Client: The target is a lipid/polyisoprenoid-binding YceI-like domain-containing protein from Bacteroidota.

Target sequence: MKKVSFILSALAFVAFTQTSIAAPSTSPVSTKASSIVWNAKKVTGEHTGTIGISAGKLVVNKNQITGGNFTIDMKSIVCKDITDPEYNKKFVGHISSGDFFEIEKFPTAQFVITKVAGNQVSGNLTIKGITKAISFPAQIAVNNGKVSAKANITIDRTDYDIKFGSKKFFESIGDKAIFDDFSLAVTLVSE

Starting minibinder: LDPEQRRALARILRALREVARAMGEDPDSPEAIIRLLRQVFKGNLDPTEIRNALAVHREVVREAQ

This is the structural model for those sequences.
Amino acid sequence: MKKVSFILSALAFVAFTQTSIAAPSTSPVSTKASSIVWNAKKVTGEHTGTIGISAGKLVVNKNQITGGNFTIDMKSIVCKDITDPEYNKKFVGHISSGDFFEIEKFPTAQFVITKVAGNQVSGNLTIKGITKAISFPAQIAVNNGKVSAKANITIDRTDYDIKFGSKKFFESIGDKAIFDDFSLAVTLVSE
Amino acid sequence: LDPEQRRALARILRALREVARAMGEDPDSPEAIIRLLRQVFKGNLDPTEIRNALAVHREVVREAQ
């Protein structure tokens, strides 16, 4: 009885003291604690606002991000810098229309991580039904499966068939009045 | 406005001055130019943007003298 009890205790102690490599896990993105701040320039000024993440998952393996996917709610676009409600409504309505994001047809955007190498994140971004590979540096911290990440991402709107102006005469003028690049300041927090 | 925005806006305003002239309007008129610029932006032109555009338009008018 003493020898069998000691053997069982020794086996339990050995099993308890063995460190194993953490298994891959999926962490949901906190939609409340995560944010996307956008900025876009026109020849006459610039605008900034927010857009919401409606769902997301991060794949963590060995305390590193190895994958993930995110759904962006295009209907959640808010313009923050235009304080007059009438001009704000016109701006949001315009960028929601077929001239830009065409949100009634394309209510979501998607990002799917394809590779993470150090601080470099690569993935496929789908906007307006068009998928492009992008890569950007991110500040990533992983603590016990919880992820905190920050990135500044520049997107060329023309890659996604986001064009301004539809009239023959003004078409080329209108497309030059809005800069091609827009920027995203992303803060991503997992649950 | 940064210098790139000023140059780009000035180019657009010069084109719109030619449009105004072709329509029989005064190309130096602030009102005519802002009306045409509103067409470019499909009405999406707030008061801050109007002030910026008028400042650049005054420079374009002065250079044309």

Consultant: Every structure and binding outcome here comes from computation rather than measurement.

Client: The first step changes binder asparagine 52 to arginine. In helix 3, Asn52 hydrogen-bonds to the backbone of target Thr44. What would you anticipate for binding?

Consultant: A predicted decline, so the starting design remains the reference. The variant has no reliable modelled placement. Arginine may be too long to make the same short-range bond to the backbone.

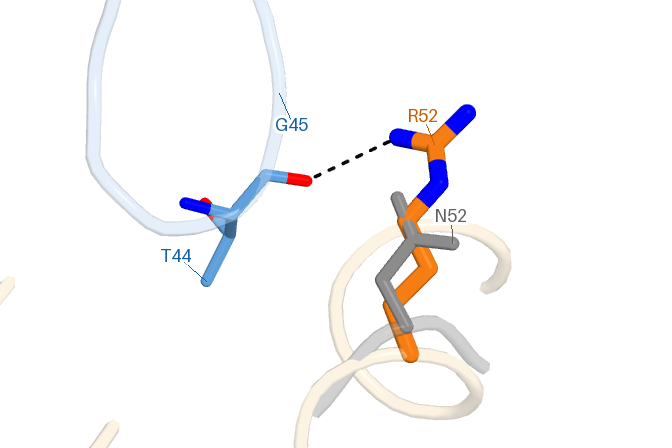
Binder asparagine 52 to arginine beside target Thr44 and Gly45, with the old side chain gray, the new one orange and target residues blue. Throughout, dashed lines are the polar contacts of just the one model drawn; the text goes by what most predictions agree on, which may be fewer bonds.

Client: Binder Leu9, in helix 1, rests against target Val43 and Thr44. Is leucine 9 to valine predicted to be better, worse or the same?

Consultant: Worse, and the bound arrangement is uncertain. Valine is still hydrophobic, but its shorter reach and poorer fit in helices could both loosen this packing.

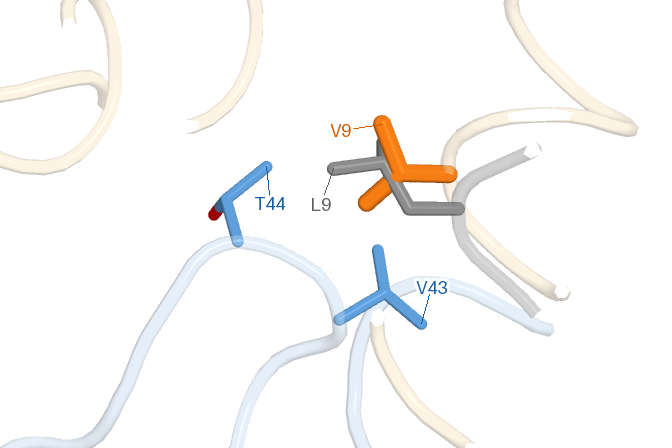
Binder leucine 9 to valine, with target Val43 and Thr44.

Client: Binder Glu49, in helix 3, forms a salt bridge with target Lys42 and hydrogen bonds with target Thr44 and His47. Does glutamate 49 to arginine gain or lose predicted affinity?

Consultant: It loses predicted affinity. Its new contacts are unclear, but a positive charge facing target Lys42 would plausibly turn attraction into repulsion.

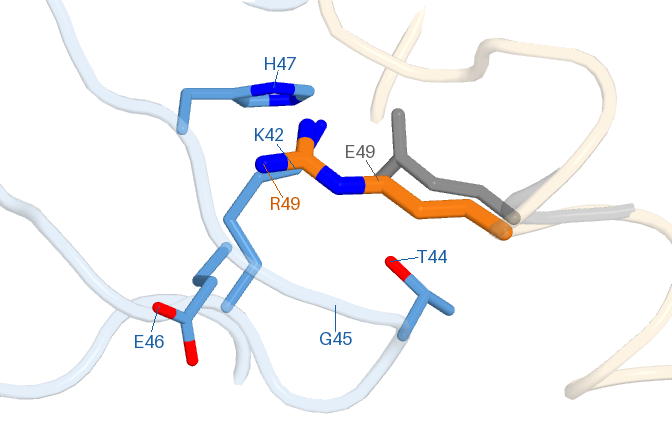
Binder glutamate 49 to arginine, overlaid on the reference pose near target Lys42, Thr44 and His47.

Client: What would you expect from glutamate 4 to lysine? Binder Glu4 lies in helix 1, against target Phe179.

Consultant: Weaker predicted binding, with no dependable model of the complex. The ring contact alone doesn't explain it, though the lysines around this target site may make a positive charge unwelcome.

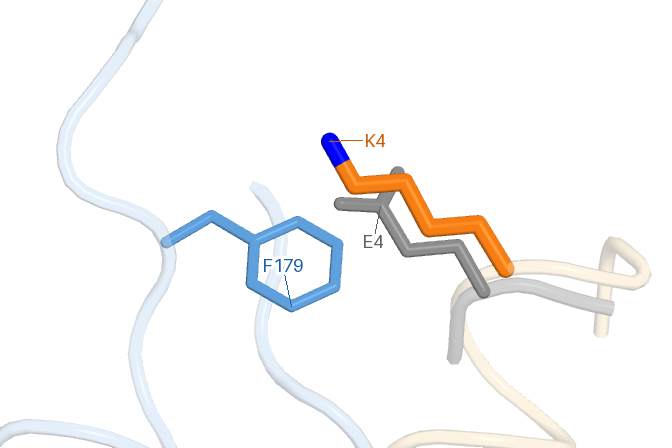
Binder glutamate 4 to lysine, beside target Phe179.

Client: Binder Phe41, in helix 2, nestles against target Lys42, Thr44 and Ala177. How does phenylalanine 41 to glutamine compare with the reference?

Consultant: It is predicted to bind worse, and where it sits is unresolved. A flexible, polar amide probably cannot replace the broad nonpolar face of the ring.

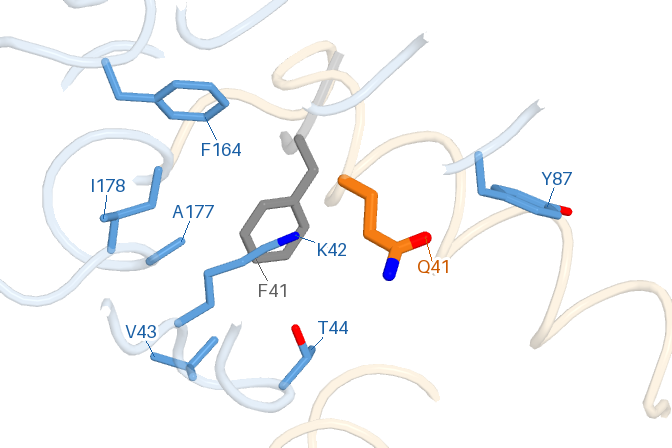
Binder phenylalanine 41 to glutamine, overlaid on the reference pose near target Lys42, Thr44 and Ala177.

Client: Binder Pro3, early in helix 1, makes no consistent target contact. Does proline 3 to alanine gain or lose affinity in the predictions?

Consultant: Neither; predicted affinity is about the same, and the reference keeps proline. Alanine also finds no lasting partner, which suggests this side chain contributes little to the interface.

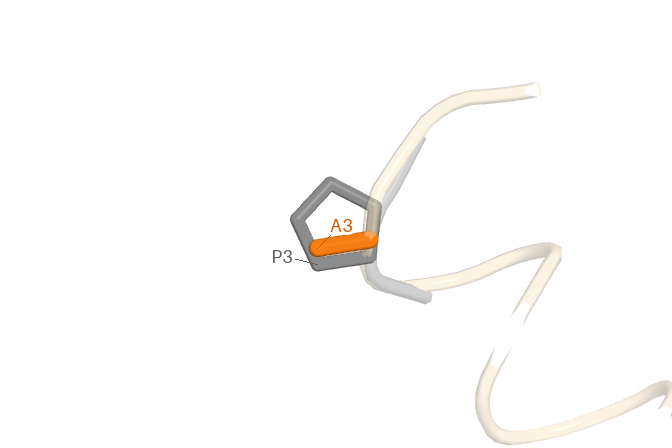
Binder proline 3 to alanine, with no target residue close enough to draw.

Client: In helix 1, binder Gln5 hydrogen-bonds to the backbone of target Lys42 and Gly45 and touches target Phe179. What do you anticipate from glutamine 5 to glutamate?

Consultant: A decline in predicted binding, without a trustworthy pose. The shapes are similar, but glutamine's amide can donate hydrogen bonds to backbone carbonyls and charged glutamate cannot. Losing that donor is the likely cost.

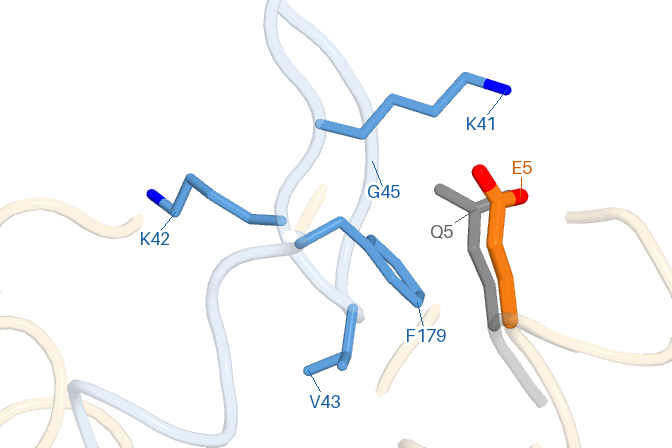
Binder glutamine 5 to glutamate, with target Lys42, Gly45 and Phe179.

Client: Back at binder Glu49, the partner of target Lys42, Thr44 and His47, is glutamate 49 to tyrosine better, worse or the same?

Consultant: Worse in the predictions, with a placement too uncertain to read contacts from. Tyrosine can hydrogen-bond, but it is bulky and uncharged, so it probably cannot stand in for the carboxylate.

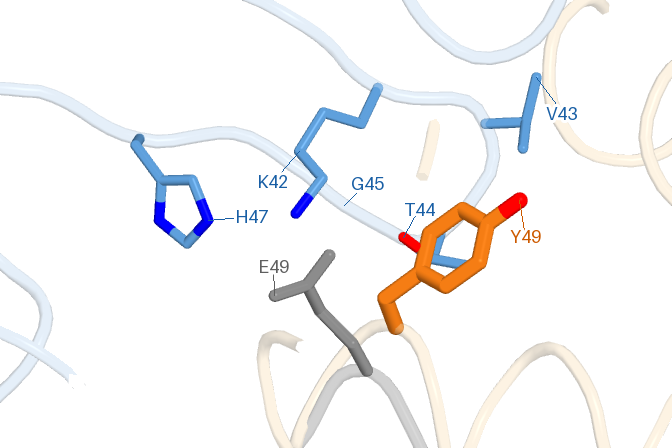
Binder glutamate 49 to tyrosine, overlaid on the reference pose near target Lys42, Thr44 and His47.

Client: Tell me whether phenylalanine 41 to arginine gains or loses predicted affinity. This replaces the binder ring lying against target Lys42, Thr44 and Ala177.

Consultant: It loses predicted affinity, and no convincing bound arrangement emerges. Since neutral glutamine also falls short, the shared problem seems to be a polar side chain replacing a hydrophobic ring.

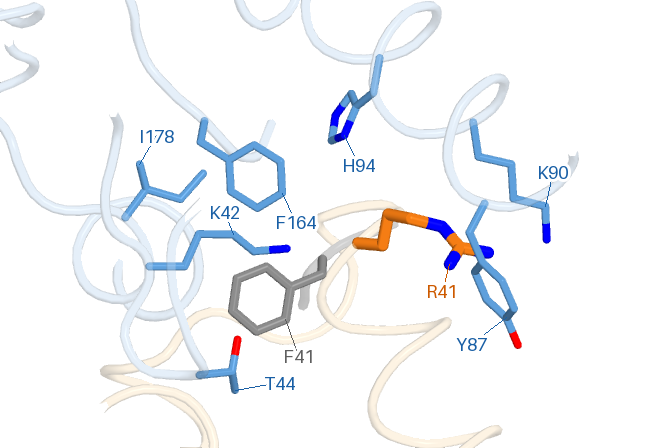
Binder phenylalanine 41 to arginine, overlaid on the reference pose near target Lys42, Thr44 and Ile178.

Client: And if binder Glu49, with its bonds to target Lys42, Thr44 and His47, becomes something smaller? What follows from glutamate 49 to threonine?

Consultant: A predicted decline, again with unclear contacts. Arginine, tyrosine and threonine differ widely, yet all remove the negative charge. That points to the salt bridge and its neighboring hydrogen bonds as the thing to preserve.

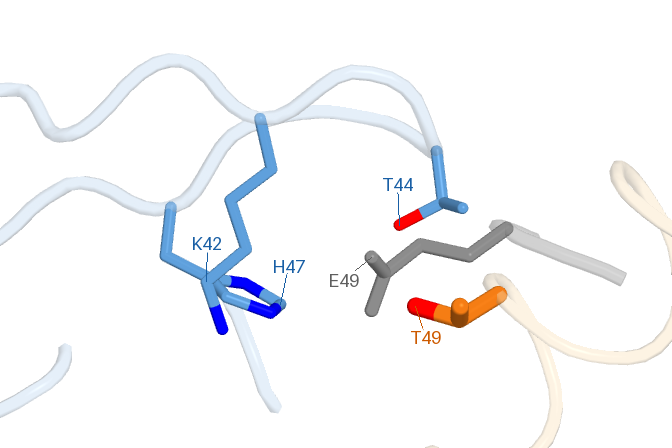
Binder glutamate 49 to threonine, with target Lys42, Thr44 and His47.

Client: Binder Asn44, in the loop between helices 2 and 3, uses its backbone to hydrogen-bond with target Lys42. Is asparagine 44 to aspartate better, worse or the same?

Consultant: Better in the predictions, so it becomes the reference. Asp44 keeps the backbone bond, adds a salt bridge to target Lys42, contacts target Phe91 and His94, and hydrogen-bonds to that histidine. A negative charge with almost no change in shape likely suits this spot.

Elsewhere, binder Ile12 trades target Ile173 for Phe169 and Phe170. Target Phe169 also meets binder Ala15 in place of Val19, and binder Val40 leaves target Ile173.

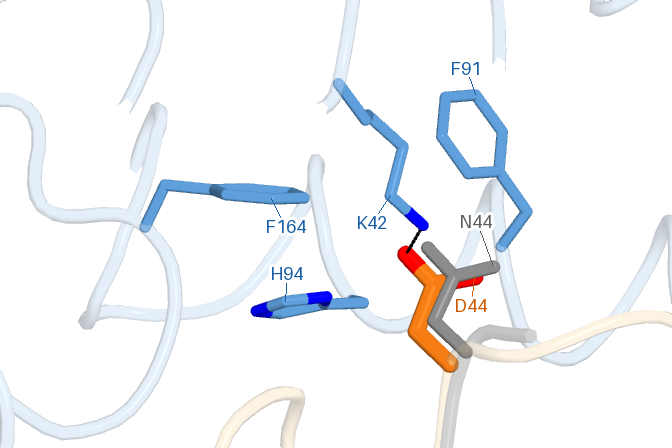
Binder asparagine 44 to aspartate, with target Lys42, Phe91 and His94.

Client: The next step is glutamine 39 to glutamate in binder helix 2, where Gln39 has no stable target partner. Does predicted affinity rise or fall?

Consultant: Predicted affinity rises greatly, and Glu39 joins Asp44 in the reference. Glu39 has no stable partner either, so direct contacts don't explain the gain.

Binder Phe41 gains packing with target Thr44 and Ala177, as does binder Lys42 with target Phe164. Binder Ile12 and Ala15 leave target Phe169, and binder Val40 loses a backbone hydrogen bond to target Ser166. Longer-range attraction to the lysine-rich site, or a shift in seating, might contribute.

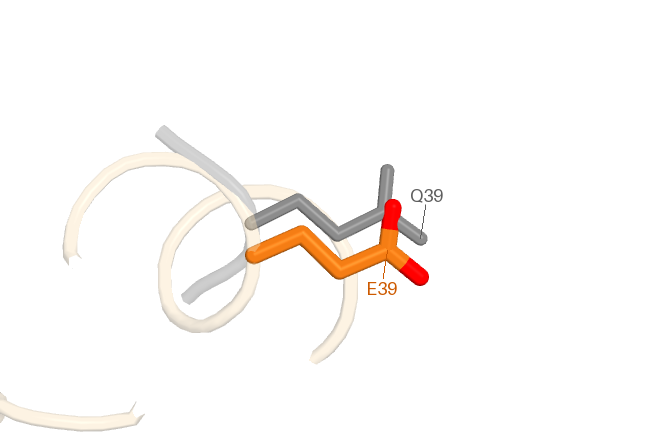
Binder glutamine 39 to glutamate, with no target residue near enough to show.

Client: Leu1, at the binder's tip, touches target Thr44. What would you anticipate from leucine 1 to phenylalanine?

Consultant: A decline in predicted binding, so leucine stays. Phenylalanine touches the same threonine, and the contacts offer no clear explanation. The rigid ring may simply fit less comfortably.

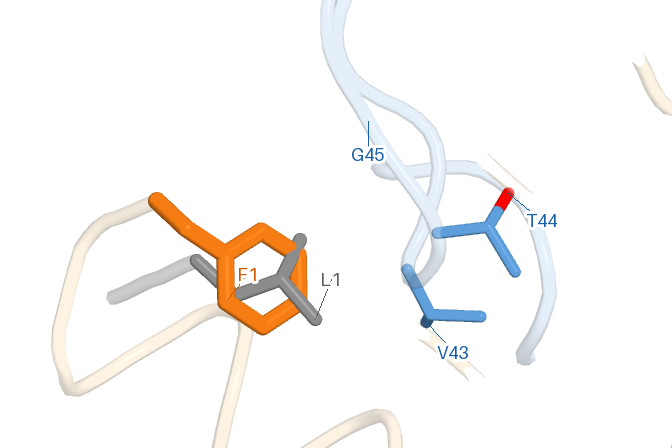
Binder leucine 1 to phenylalanine, with target Val43, Thr44 and Gly45.

Client: Binder Ala15, in helix 1, now sits against target Ile173. How does alanine 15 to lysine compare with the reference?

Consultant: It is predicted to bind better, and Lys15 is carried forward with Glu39 and Asp44. It still contacts target Ile173 and forms no salt bridge. Its long carbon chain may cover the isoleucine more fully, though the contacts don't settle the reason.

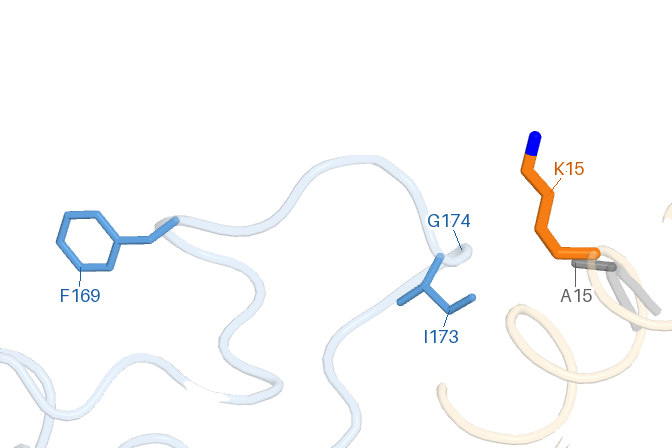
Binder alanine 15 to lysine, with target Phe169, Ile173 and Gly174.

Client: Binder Asp46, in the loop before helix 3, leans on target Tyr87. Does aspartate 46 to phenylalanine gain or lose predicted affinity?

Consultant: It loses a great deal of predicted affinity, so aspartate stays. The ring reaches target Ile82, Tyr87 and Phe91, while binder Ile12, Lys15 and Leu16 pick up target Phe169. However, binder Glu4 loses its salt bridge to target Lys176 and its contact with target Phe179, and binder Gln5 leaves target Val43.

Accommodating the ring may tilt the start of helix 1 away from the target. Extra hydrophobic contact in one place can come at a cost in another.

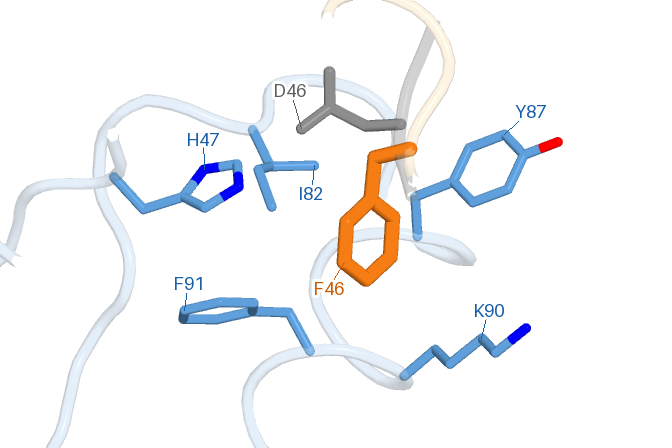
Binder aspartate 46 to phenylalanine, with target Ile82, Tyr87 and Phe91.

Client: Binder Arg11, in helix 1, forms a salt bridge with target Asp175 but also lies near the like charge of target Lys167. What do you expect from arginine 11 to glutamine?

Consultant: Weaker predicted binding, so the edit is dropped. Gln11 holds no persistent target contact. Binder Leu16, Leu36 and Glu39 meet target Phe170, but binder Glu4, Gln5 and Ala8 lose their links to target Lys176, Val43 and Asp175, respectively. Arginine's salt bridge seems to be worth more than relief from the nearby repulsion.

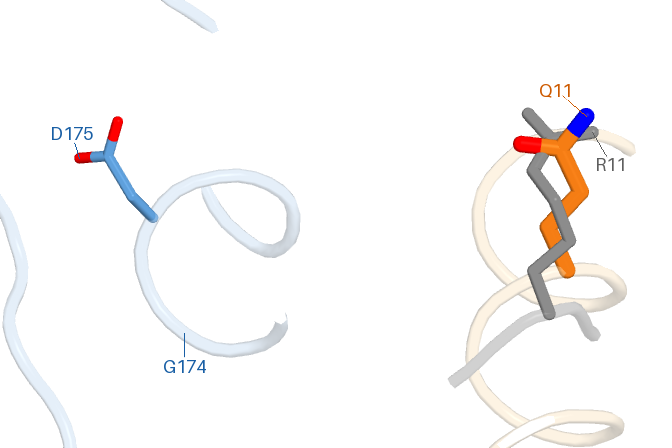
Binder arginine 11 to glutamine, with target Gly174 and Asp175.

Client: Binder Ala8, also in helix 1, is tucked against target Val43 and Asp175. Is alanine 8 to glutamate better, worse or the same?

Consultant: Worse in the predictions, leaving the reference unchanged. Glu8 only grazes target Val43, and binder Arg11 and Ile12 lose their packing against target Asp175. A larger, negative side chain probably crowds this spot and repels the aspartate.

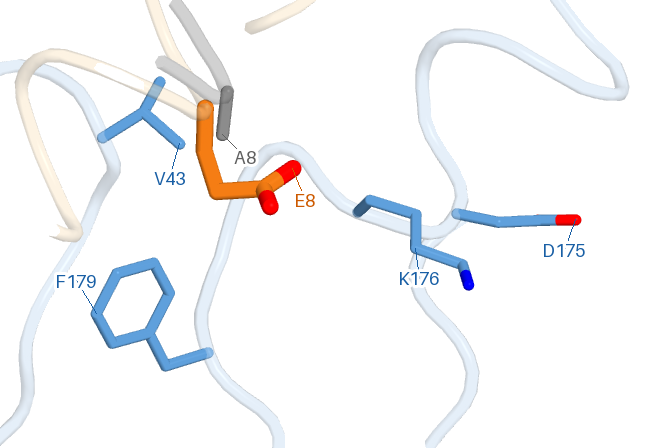
Binder alanine 8 to glutamate, with target Val43, Asp175 and Lys176.

Client: Which design comes out best overall?

Consultant: The one combining asparagine 44 to aspartate, glutamine 39 to glutamate and alanine 15 to lysine. It is predicted to bind far better than the start, and its interface is modelled with confidence.

Final sequence: LDPEQRRALARILRKLREVARAMGEDPDSPEAIIRLLREVFKGDLDPTEIRNALAVHREVVREAQ

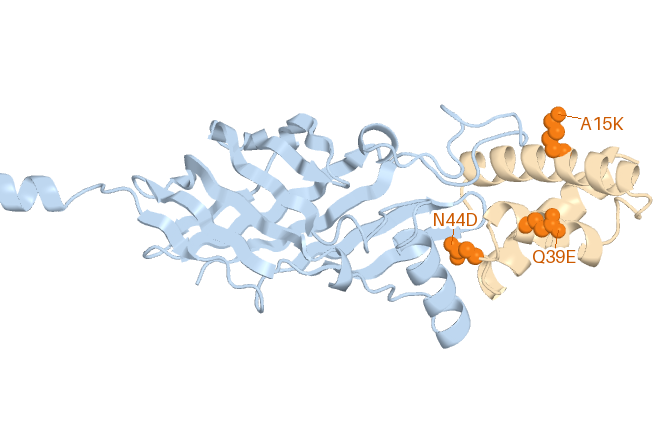
The whole final complex, with the target pale blue, the binder pale orange and side chains that differ from the start as orange spheres.

Client: What does this target want from a binder?

Consultant: The predictions favor a close grip on the target stretch from Lys41 to Gly45. On the binder, that means an aromatic ring at 41 and leucines at 1 and 9 for packing, with the amides of Gln5 and Asn52 bonding to the target backbone. Binder Asp44 and Glu49 supply carboxylates for target Lys42 and the nearby histidines.

Along binder helix 1, they favor glutamate at 4 for target Lys176, a small alanine at 8, arginine at 11 for target Asp175, and lysine over alanine at 15, against target Ile173. Glutamate is also strongly favored at binder position 39, despite having no steady partner.

They disfavor reversing the binder's charges at 4 or 49, making 41 polar, shortening 9, or putting bulky side chains at 46 or 52. Negative charge needs careful placement too: it improves predicted binding at binder positions 39 and 44, but weakens it at 5 and 8.